Scientist: Our target is an Abi-like protein from Corynebacterium, possibly one domain of it, and the binder is a 67-residue minibinder. How does the starting design sit?
Target sequence: MLVRNAMNGQLQEWNRRENGSPSWLLGAPASPLRNLTQGKRREALRRAQKSASNRSIHHPRYGAQITHDDALANTMFGMWKDILPNHDPDANPEKRENKNRVRMWEEALEAAFPHEVDPDGHTTYWRVAHLHLLRNRVSHMDSLLNVDVPDVIGDAFSLVGSIDPVLEQWLTGTSTVKEIYSIRPQ
Starting binder sequence: MDAFLRQLTDEELEEFIEILENGPHEAKTRKVRIAYLLFLLFGDDDAAGRRRMIERVRRILAENAAQ

A model of the two together, with the target as the first chain:
């Protein structure tokens, strides 16, 4: 979950500054992150604890307490979309939640996408929203391949590029074969 | 994800396993690049998550061989 990992890294750093702890999923984070994620954090913790209770005796962490990374692995994609600045056409920018999403962008989340000039988060919001639709359609792979909207796949590659341009170039096939072999010895 | 992986050839599935183990390199087909994109965006990309994905792909390969 590339996007989740990039955003989480910035939220851990932010919560360390605001609250003294990077583990914003294990305890109550500072506001506004607390209010934006309250129910979804609770669900992620519940799922992580259930997964840990089902570990085999051979698991390296059998019997161990859940970690931030355990909780992170159990977060839903929709949470990560819903903490970005709301750019829906009918969004009310004066609603507290929408102001809080803008604050989280300005204070933390913009830095997760350093290779995109996106000061109000408009580009990132729509790319992530389109990724959410793509995730929901992954069970219908025939529609992805036969009639798929090239713009949604393009948004996915561009979002990867906003985090890591070298990875985007690799994924789209824009690097030359000769260049790739020079960088990665045989 | 499994529905998409089942559209790949056995050779493409083996290449996807290699990318999961050794990191990205120039993929032979767009389908392999899209498979890795979907894994990066929606899968668990830590060592344990990559092993689970490889196991899923190997189960599909075994099913293909049984048919």
């Amino acid at each position: 979950m590339l996007v989740r990992n990039a955003m989480n890294g910035q939220l851990q750093e932010w919560n360390r500054r605001e609250n003294g702890s990077p583990s914003w999923l294990l305890g109550a984070p500072a506001s506004p992150l607390r209010n934006l994620t309250q129910g979804k954090r609770r669900e992620a913790l519940r799922r992580a604890q259930k997964s840990a209770s089902n570990r085999s005796i051979h698991h390296p962490r059998y019997g161990a307490q859940i970690t931030h990374d355990d909780a992170l692995a159990n977060t839903m994609f929709g949470m990560w979309k819903d903490i970005l600045p709301n750019h829906d056409p009918d969004a009310n920018p004066e609603k507290r939640e929408n102001k809080n999403r803008v604050r989280m962008w300005e204070e933390a989340l913009e830095a997760a996408f350093p290779h995109e000039v996106d000061p109000d988060g408009h580009t990132t919001y729509w790319r992530v929203a389109h990724l959410h639709l793509l995730r929901n359609r992954v069970s219908h792979m025939d529609s992805l391949l036969n009639v798929d909207v090239p713009d949604v796949i393009g948004d996915a590659f561009s979002l990867v590029g906003s985090i890591d341009p070298v990875l985007e170039q690799w994924l789209t096939g824009t690097s030359t074969v000769k260049e790739i072999y020079s960088i990665r010895p045989q | 994800m499994d529905a998409f992986l089942r559209q790949l050839t056995d050779e493409e599935l083996e290449e996807f396993i290699e990318i999961l183990e050794n990191g990205p390199h120039e993929a032979k087909t767009r389908k392999v690049r899209i498979a890795y994109l979907l894994f990066l965006l929606f899968g668990d990309d830590d060592a344990a998550g990559r092993r689970r994905m490889i196991e899923r792909v190997r189960r599909i390969l075994a099913e293909n061989a049984a048919q």

Colleague: Nobody has measured binding here; the structures and the effects we discuss all come out of a prediction model. In the modelled complex, the binder's third helix does most of the work. Its Leu37, Leu40, Leu41 and Phe42 lie against nonpolar target residues, including Leu131, Leu134, Val138, Phe157 and Leu167, while its Arg33 hydrogen-bonds to the backbone of the target's Leu171. Binder loops add Pro24 against the target's Trp170 and a salt bridge from Asp44 to the target's Arg4. Helix 1 contributes Phe4, near the target's Met141 and Leu145.

Scientist: The first candidate changes helix 3 of the binder: arginine 33 to glutamine, leucine 41 to phenylalanine and phenylalanine 42 to histidine. What happens?

Colleague: It comes out behind in the prediction, so the starting design remains the working design. The model can't settle on a placement for this candidate, so there are no new contacts to read. The old ones were Arg33 on the target's Leu171, Leu41 on its Leu131, and Phe42 among its Leu131, Leu134, Arg135 and Val138. Histidine is more polar than phenylalanine, which may suit that pocket poorly, but the three substitutions can't be separated.

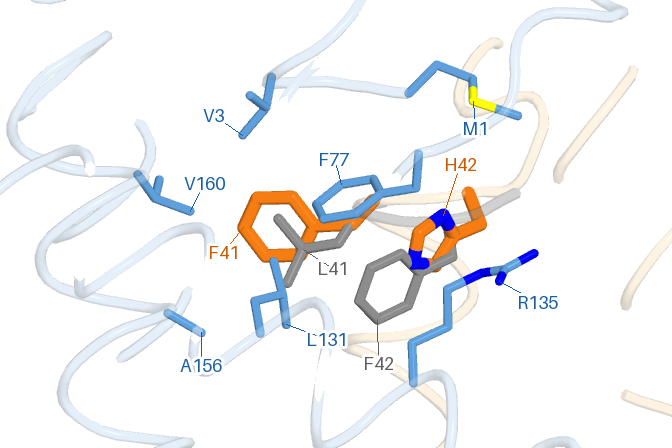
Leucine 41 to phenylalanine and phenylalanine 42 to histidine, with the old side chains gray, the new ones orange and target residues including Leu131 and Arg135 blue. Throughout, dashed lines are the polar contacts of just the one model drawn; the text counts only contacts that most of the models share.

Scientist: Next, two loop substitutions in the binder: glutamate 26 to proline and aspartate 45 to asparagine.

Colleague: The prediction shows no real difference, and neither is carried forward. Pro26 now rests on the target's Ile180, which Glu26 only grazed. Asp45 hydrogen-bonded to the target's Asn5; Asn45 instead reaches the backbone of the target's Met1 and Leu2. Meanwhile, Arg33 loses its hydrogen bond to the backbone of Leu171. Gains and losses may simply offset each other.

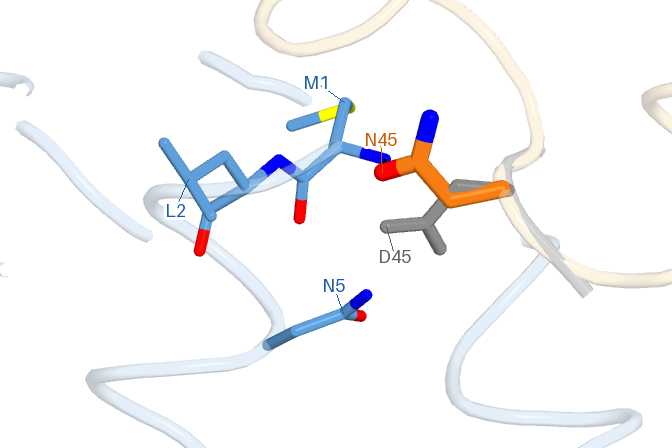
Aspartate 45 to asparagine, beside the target's Met1, Leu2 and Asn5.

Scientist: What about proline 24 to leucine and alanine 27 to proline in the loop before helix 3, with leucine 40 to isoleucine within that helix?

Colleague: This candidate comes out ahead in the prediction, and all three substitutions enter the working design. Ile40 keeps the backbone hydrogen bonds with the target's Leu2 and the contact with its Leu167, and adds Val160. That is a natural fit for a nonpolar side chain, though it can't be given the credit alone. Leu24 actually leaves Trp170 here, Pro27 makes only slight contact, and the whole pose shifts.

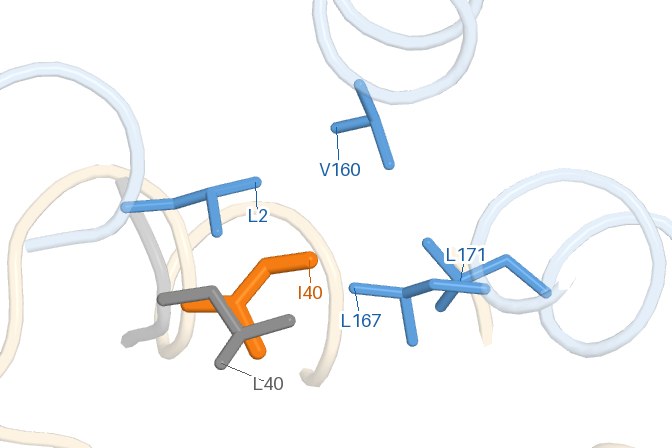
Leucine 40 to isoleucine, with the target's Leu2, Val160, Leu167 and Leu171.

Scientist: Now aspartate 2 to tyrosine in the binder's helix 1, and lysine 28 to proline in the loop.

Colleague: Binding is predicted to strengthen by a large margin, and both substitutions are carried forward. Residue 2 has no steady target contact before or after. Lys28 had none either, but Pro28 lies against the target's Trp170, where the binder's Leu24 and Arg33 now join it. A nonpolar proline probably suits that large aromatic surface better than a charged lysine. The pose also shifts, so the pair shares the result.

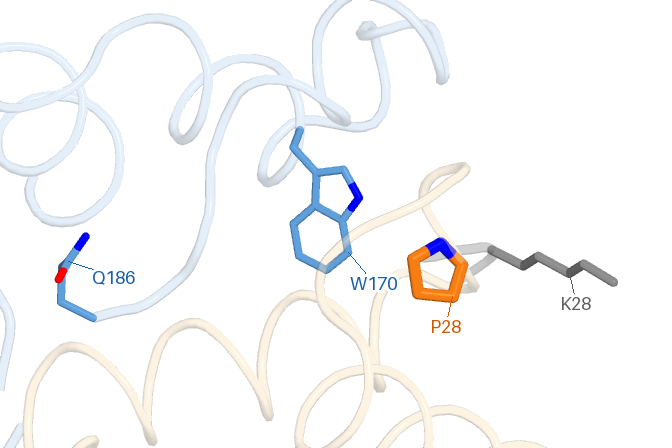
Lysine 28 to proline, with the target's Trp170 and Gln186.

Scientist: Glutamate 26 to proline returns, this time with lysine 31 to alanine in helix 3 and alanine 66 to arginine in helix 4.

Colleague: That one falls behind in the prediction, and the working design stands. Glu26 had been resting on the target's Val177; Pro26 only brushes Trp170. Positions 31 and 66 have no steady target contact in either version. The lost Val177 contact may matter, but the contacts don't settle which substitution is responsible.

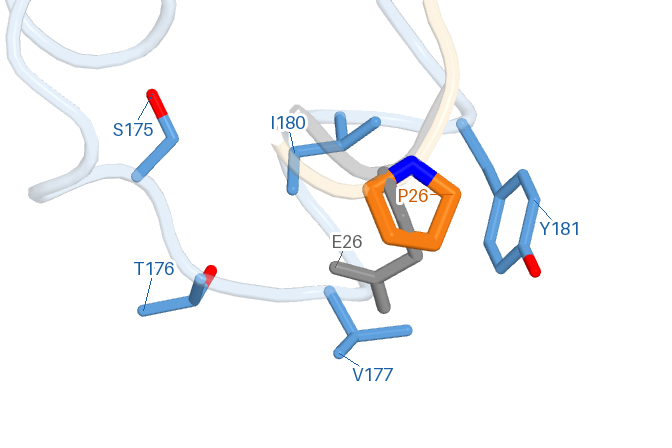
Glutamate 26 to proline, near the target's Val177, Ile180 and Tyr181.

Scientist: At the end of helix 3, the next candidate takes glycine 43 to phenylalanine and aspartate 44 to glutamate.

Colleague: It comes out ahead, and the working design takes on both. Phe43 keeps the backbone hydrogen bonds that Gly43 made with the target's Met1. Asp44 had drifted to a marginal contact with the target's Arg4, whereas Glu44 forms a salt bridge with it. The longer acidic side chain plausibly reaches that positive charge better, although Phe43 arrives at the same time.

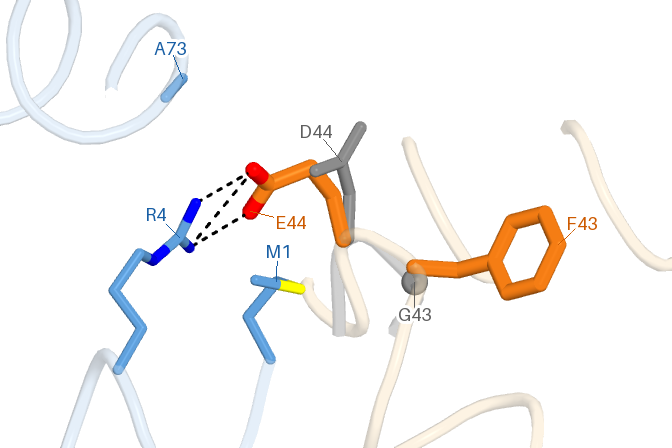
Aspartate 44 to glutamate and glycine 43 to phenylalanine, with the target's Met1, Arg4 and Ala73.

Scientist: And phenylalanine 4 to tryptophan in helix 1, together with leucine 41 to histidine in helix 3?

Colleague: Binding is predicted to weaken, so neither is kept. Trp4 trades the target's Val147 for Val138. His41 holds on to Leu131, adds Ala156 and Val160, and hydrogen-bonds to the backbone of Ala156. Yet the pose shifts, and Arg30 loses its salt bridge with the target's Asp148. Losing that charge pairing could outweigh the new contacts.

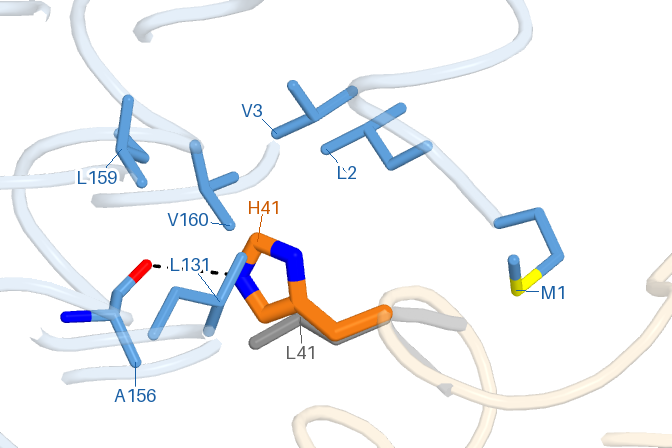
Leucine 41 to histidine, with the target's Leu131, Ala156 and Val160 among the residues drawn.

Scientist: The following candidate has leucine 24 to proline, proline 28 to lysine and phenylalanine 43 to glutamate, all in binder loops.

Colleague: It lands far behind in the prediction, and the working design is unchanged. Pro24 still touches Trp170 and adds the target's Ile183, while Glu43 keeps the backbone hydrogen bonds with Met1. Lys28, however, has no steady contact where Pro28 had covered Trp170. Swapping a nonpolar side chain for a charged one there is a likely cost, but three substitutions share the blame.

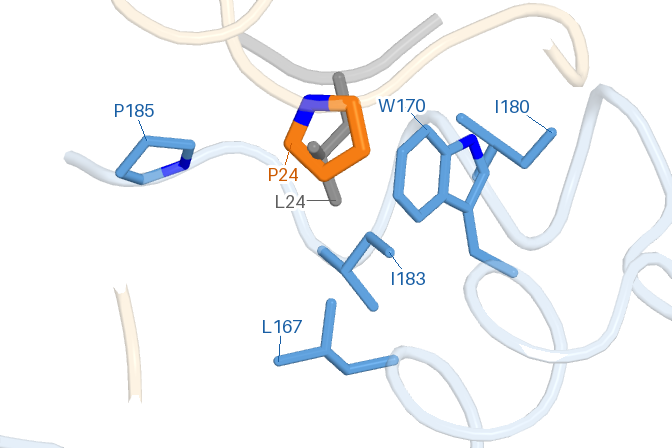
Leucine 24 to proline, with the target's Trp170, Ile180 and Ile183 among the residues drawn.

Scientist: What do alanine 3 to threonine in helix 1 and leucine 38 to phenylalanine in helix 3 do?

Colleague: Together they leave the prediction about level, and the working design stays. Thr3 gains a hydrogen bond to the backbone of the target's Met141. Phe38 keeps Leu134 and Val138 and extends to Leu144 and Ile153, as a larger nonpolar side chain can. Against that, Arg30 loses its salt bridge with Asp148, which may cancel the gains.

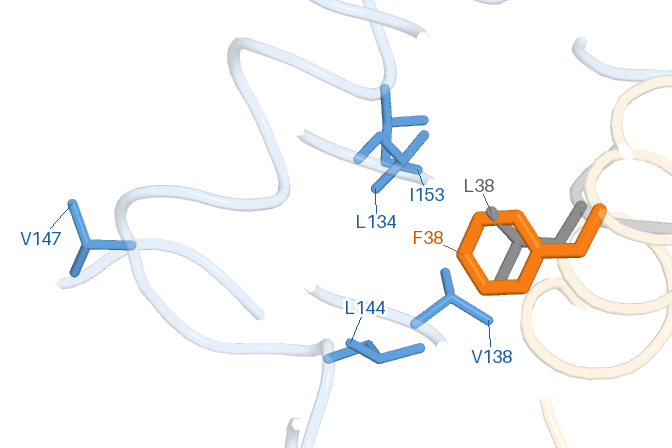
Leucine 38 to phenylalanine, with the target's Leu134, Val138, Leu144, Val147 and Ile153.

Scientist: Then phenylalanine 4 to methionine, leucine 24 to alanine and glutamate 26 to glutamine.

Colleague: Binding is predicted to weaken greatly, so none is adopted. Met4 finds the target's Val138, Leu144 and Leu145 in place of Val147. Ala24 still touches Trp170, but with a much smaller side chain, and Gln26 loses Val177. His25 also loses its backbone hydrogen bond to Trp170. Shrinking residue 24 may loosen this loop, though no single substitution is isolated.

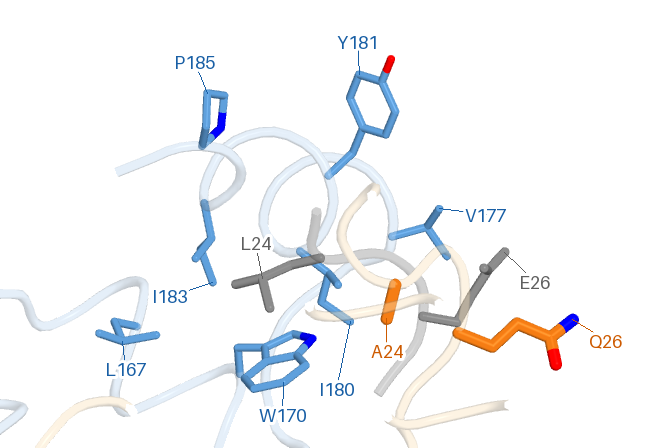
Leucine 24 to alanine and glutamate 26 to glutamine, around the target's Trp170, Val177 and Ile180.

Scientist: Back to helix 3: arginine 30 to tryptophan, arginine 33 to glutamine and phenylalanine 42 to aspartate.

Colleague: This candidate is far behind in the prediction and is set aside. Trp30 gives up the salt bridge with the target's Asp148, and Gln33 gives up Trp170 and the hydrogen bond to the backbone of Leu171. Asp42 forms salt bridges with the target's Arg4 and Arg135 but abandons Leu131, Leu134 and Val138. A charged side chain probably can't replace phenylalanine among those nonpolar residues, though all three changes remove contacts.

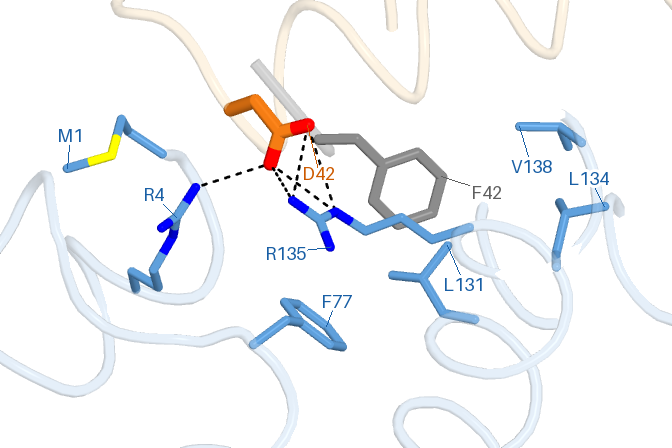
Phenylalanine 42 to aspartate, with target residues including Arg4, Leu131, Leu134 and Arg135.

Scientist: How about leucine 24 to isoleucine with glutamate 26 to proline?

Colleague: It comes out behind, and the working design keeps Leu24 and Glu26. Ile24 moves off Trp170 and onto the target's Arg184, while Pro26 loses Val177. His25 and Arg30 also lose their bonds to Trp170 and Asp148. The nonpolar contact with Trp170 seems worth keeping, but the two substitutions remain entangled.

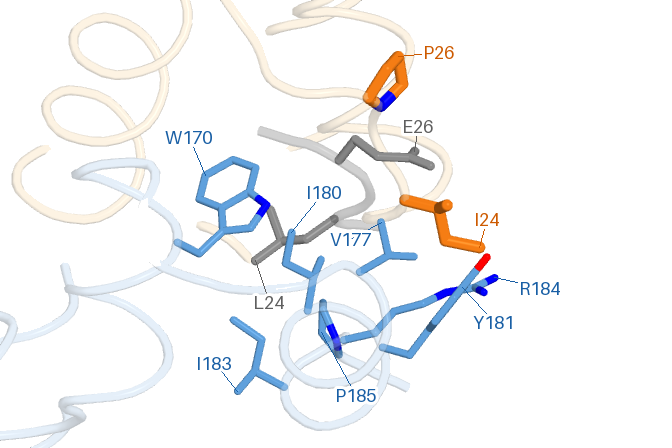
Leucine 24 to isoleucine and glutamate 26 to proline, with target residues including Trp170, Val177 and Arg184.

Scientist: Leucine 24 to proline comes up again, now paired with isoleucine 40 to alanine.

Colleague: Binding is predicted to weaken by a wide margin, so both are dropped. Pro24 keeps Trp170 and gains Ile180, but Pro27 and Arg33 lose Trp170. Ala40 retains the backbone hydrogen bonds with the target's Met1 and Leu2 yet no longer reaches Leu167. Alanine is probably too small to fill that space, though Pro24 may contribute too.

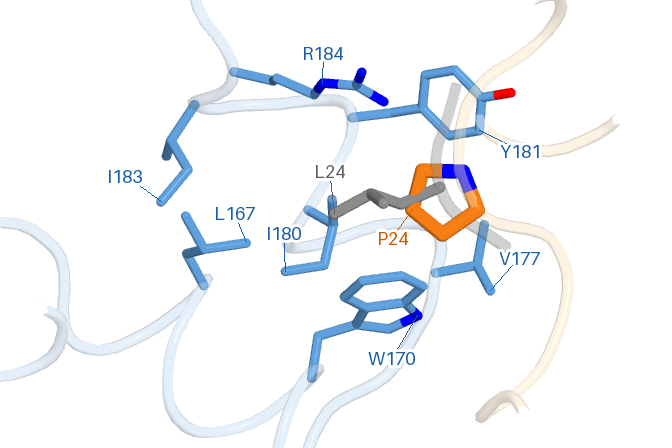
Leucine 24 to proline, with target residues including Leu167, Trp170 and Ile180.

Scientist: Next, glutamate 26 to proline, glutamate 44 to aspartate, and alanine 65 to arginine in helix 4.

Colleague: The candidate falls behind, leaving the working design as it was. Pro26 again swaps Val177 for a faint touch on Trp170. Asp44 keeps the salt bridge with Arg4, and residue 65 has no steady target contact either way. The lost Val177 contact is the clearest local change, but it doesn't prove the cause.

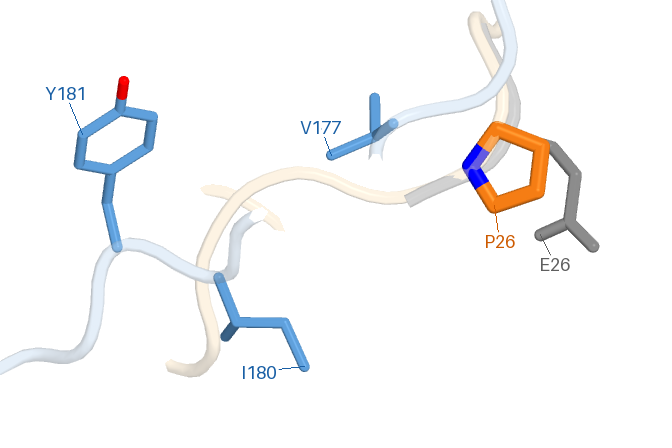
Glutamate 26 to proline, with the target's Val177, Ile180 and Tyr181.

Scientist: And phenylalanine 4 to tyrosine, isoleucine 34 to valine and phenylalanine 43 to arginine?

Colleague: The prediction is essentially level, and none is carried forward. Tyr4 stays on Val147, perhaps because it is still aromatic and similar in size. Val34 touches the target's Asp148 and Ile153 only lightly, while Arg43 preserves the backbone hydrogen bonds with Met1.

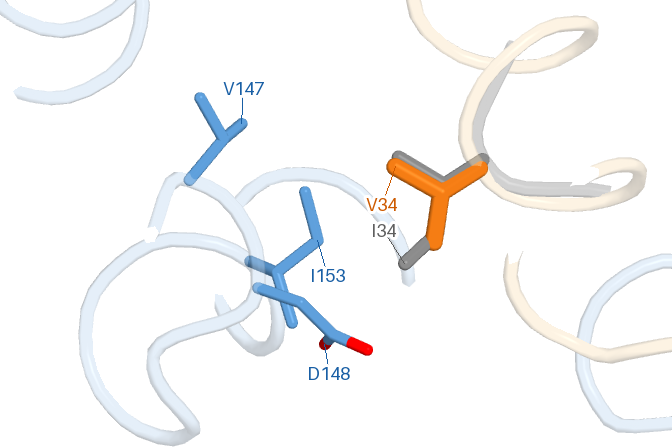
Isoleucine 34 to valine, with the target's Val147, Asp148 and Ile153.

Scientist: What of phenylalanine 4 to histidine, glutamine 7 to tryptophan and leucine 41 to tyrosine?

Colleague: It comes out far behind, and the working design holds. The model offers no dependable placement, so the new contacts can't be read. Before, Phe4 sat on Val147, Gln7 grazed Leu144 and Leu145, and Leu41 met Leu131. Tyr41 is bulkier and more polar than leucine, a plausible problem at a nonpolar site, but the cause isn't isolated.

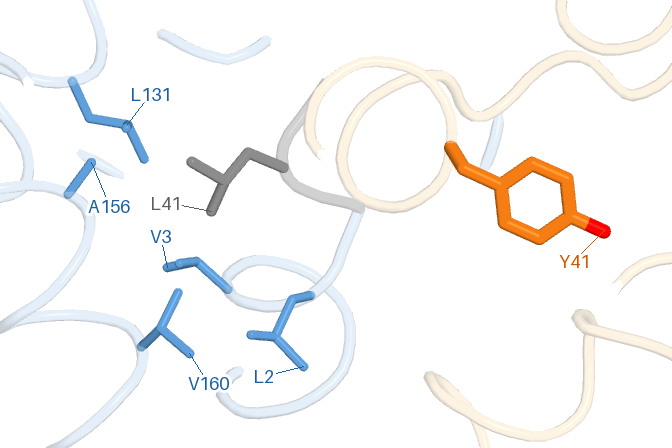
Leucine 41 to tyrosine, with the variant laid onto the earlier design's pose beside the target's Leu2, Val3, Leu131, Ala156 and Val160.

Scientist: Last on my list is isoleucine 34 to valine with glutamate 44 to aspartate.

Colleague: It is predicted to weaken binding, so neither enters the working design. Val34 again has only light contact with Asp148 and Ile153. Asp44 keeps its salt bridge with Arg4, but Ile40 loses a backbone hydrogen bond with Met1. The shorter acid may hold this end less well, though the contacts don't settle it.

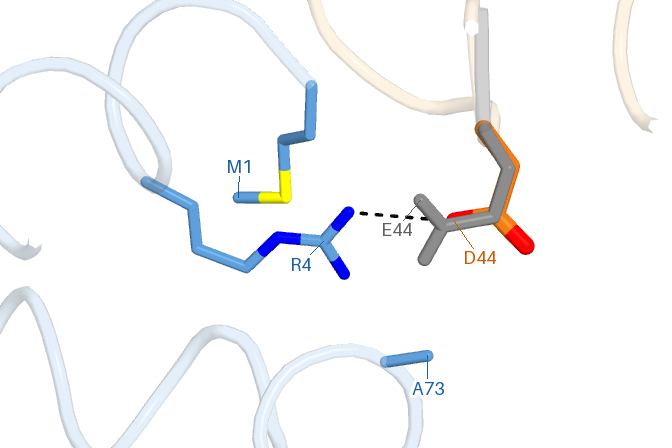
Glutamate 44 to aspartate, with the target's Met1, Arg4 and Ala73.

Scientist: So which design stands at the end?

Colleague: The one carrying tyrosine 2, leucine 24, proline 27, proline 28, isoleucine 40, phenylalanine 43 and glutamate 44. It is predicted to bind far more strongly than the starting design.
Final binder sequence: MYAFLRQLTDEELEEFIEILENGLHEPPTRKVRIAYLLFILFFEDDAAGRRRMIERVRRILAENAAQ

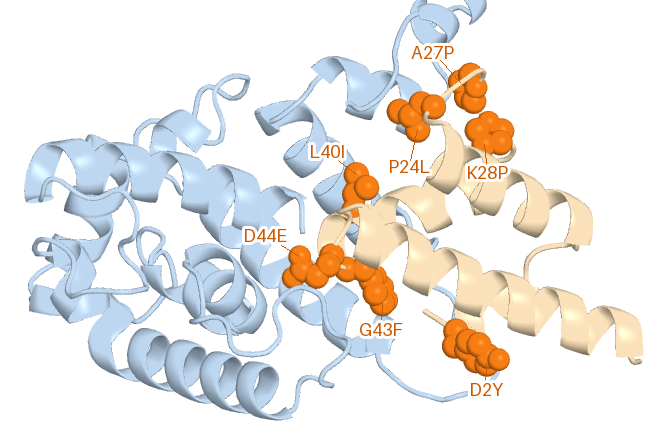
The whole final complex, with the target pale blue, the binder pale orange and the side chains that differ from the start shown as orange spheres.

Scientist: What does this target want from a binder?

Colleague: The predictions favor a nonpolar loop over the target's Trp170: leucine at 24, with prolines at 27 and 28. Proline, alanine and isoleucine at 24 all sit in candidates that fall behind the later working design. Glutamate 26 is best left alone, since proline there never helps.

On helix 3, they favor nonpolar side chains of the right size: isoleucine at 40, leucine at 41 and phenylalanine at 42. Avoid alanine at 40, aromatic side chains at 41, and histidine or aspartate at 42. Position 38 tolerates leucine or phenylalanine. Keep arginine at 30, facing Asp148, and at 33, bonded to the backbone of Leu171.

At the end of that helix, glutamate 44 suits Arg4, and aspartate looks weaker there. Position 43 matters mainly through its backbone, so its best side chain is uncertain. In helix 1, phenylalanine or tyrosine at 4 looks safest. Most of these substitutions were tried in groups, so each is a lead to test singly, not a rule.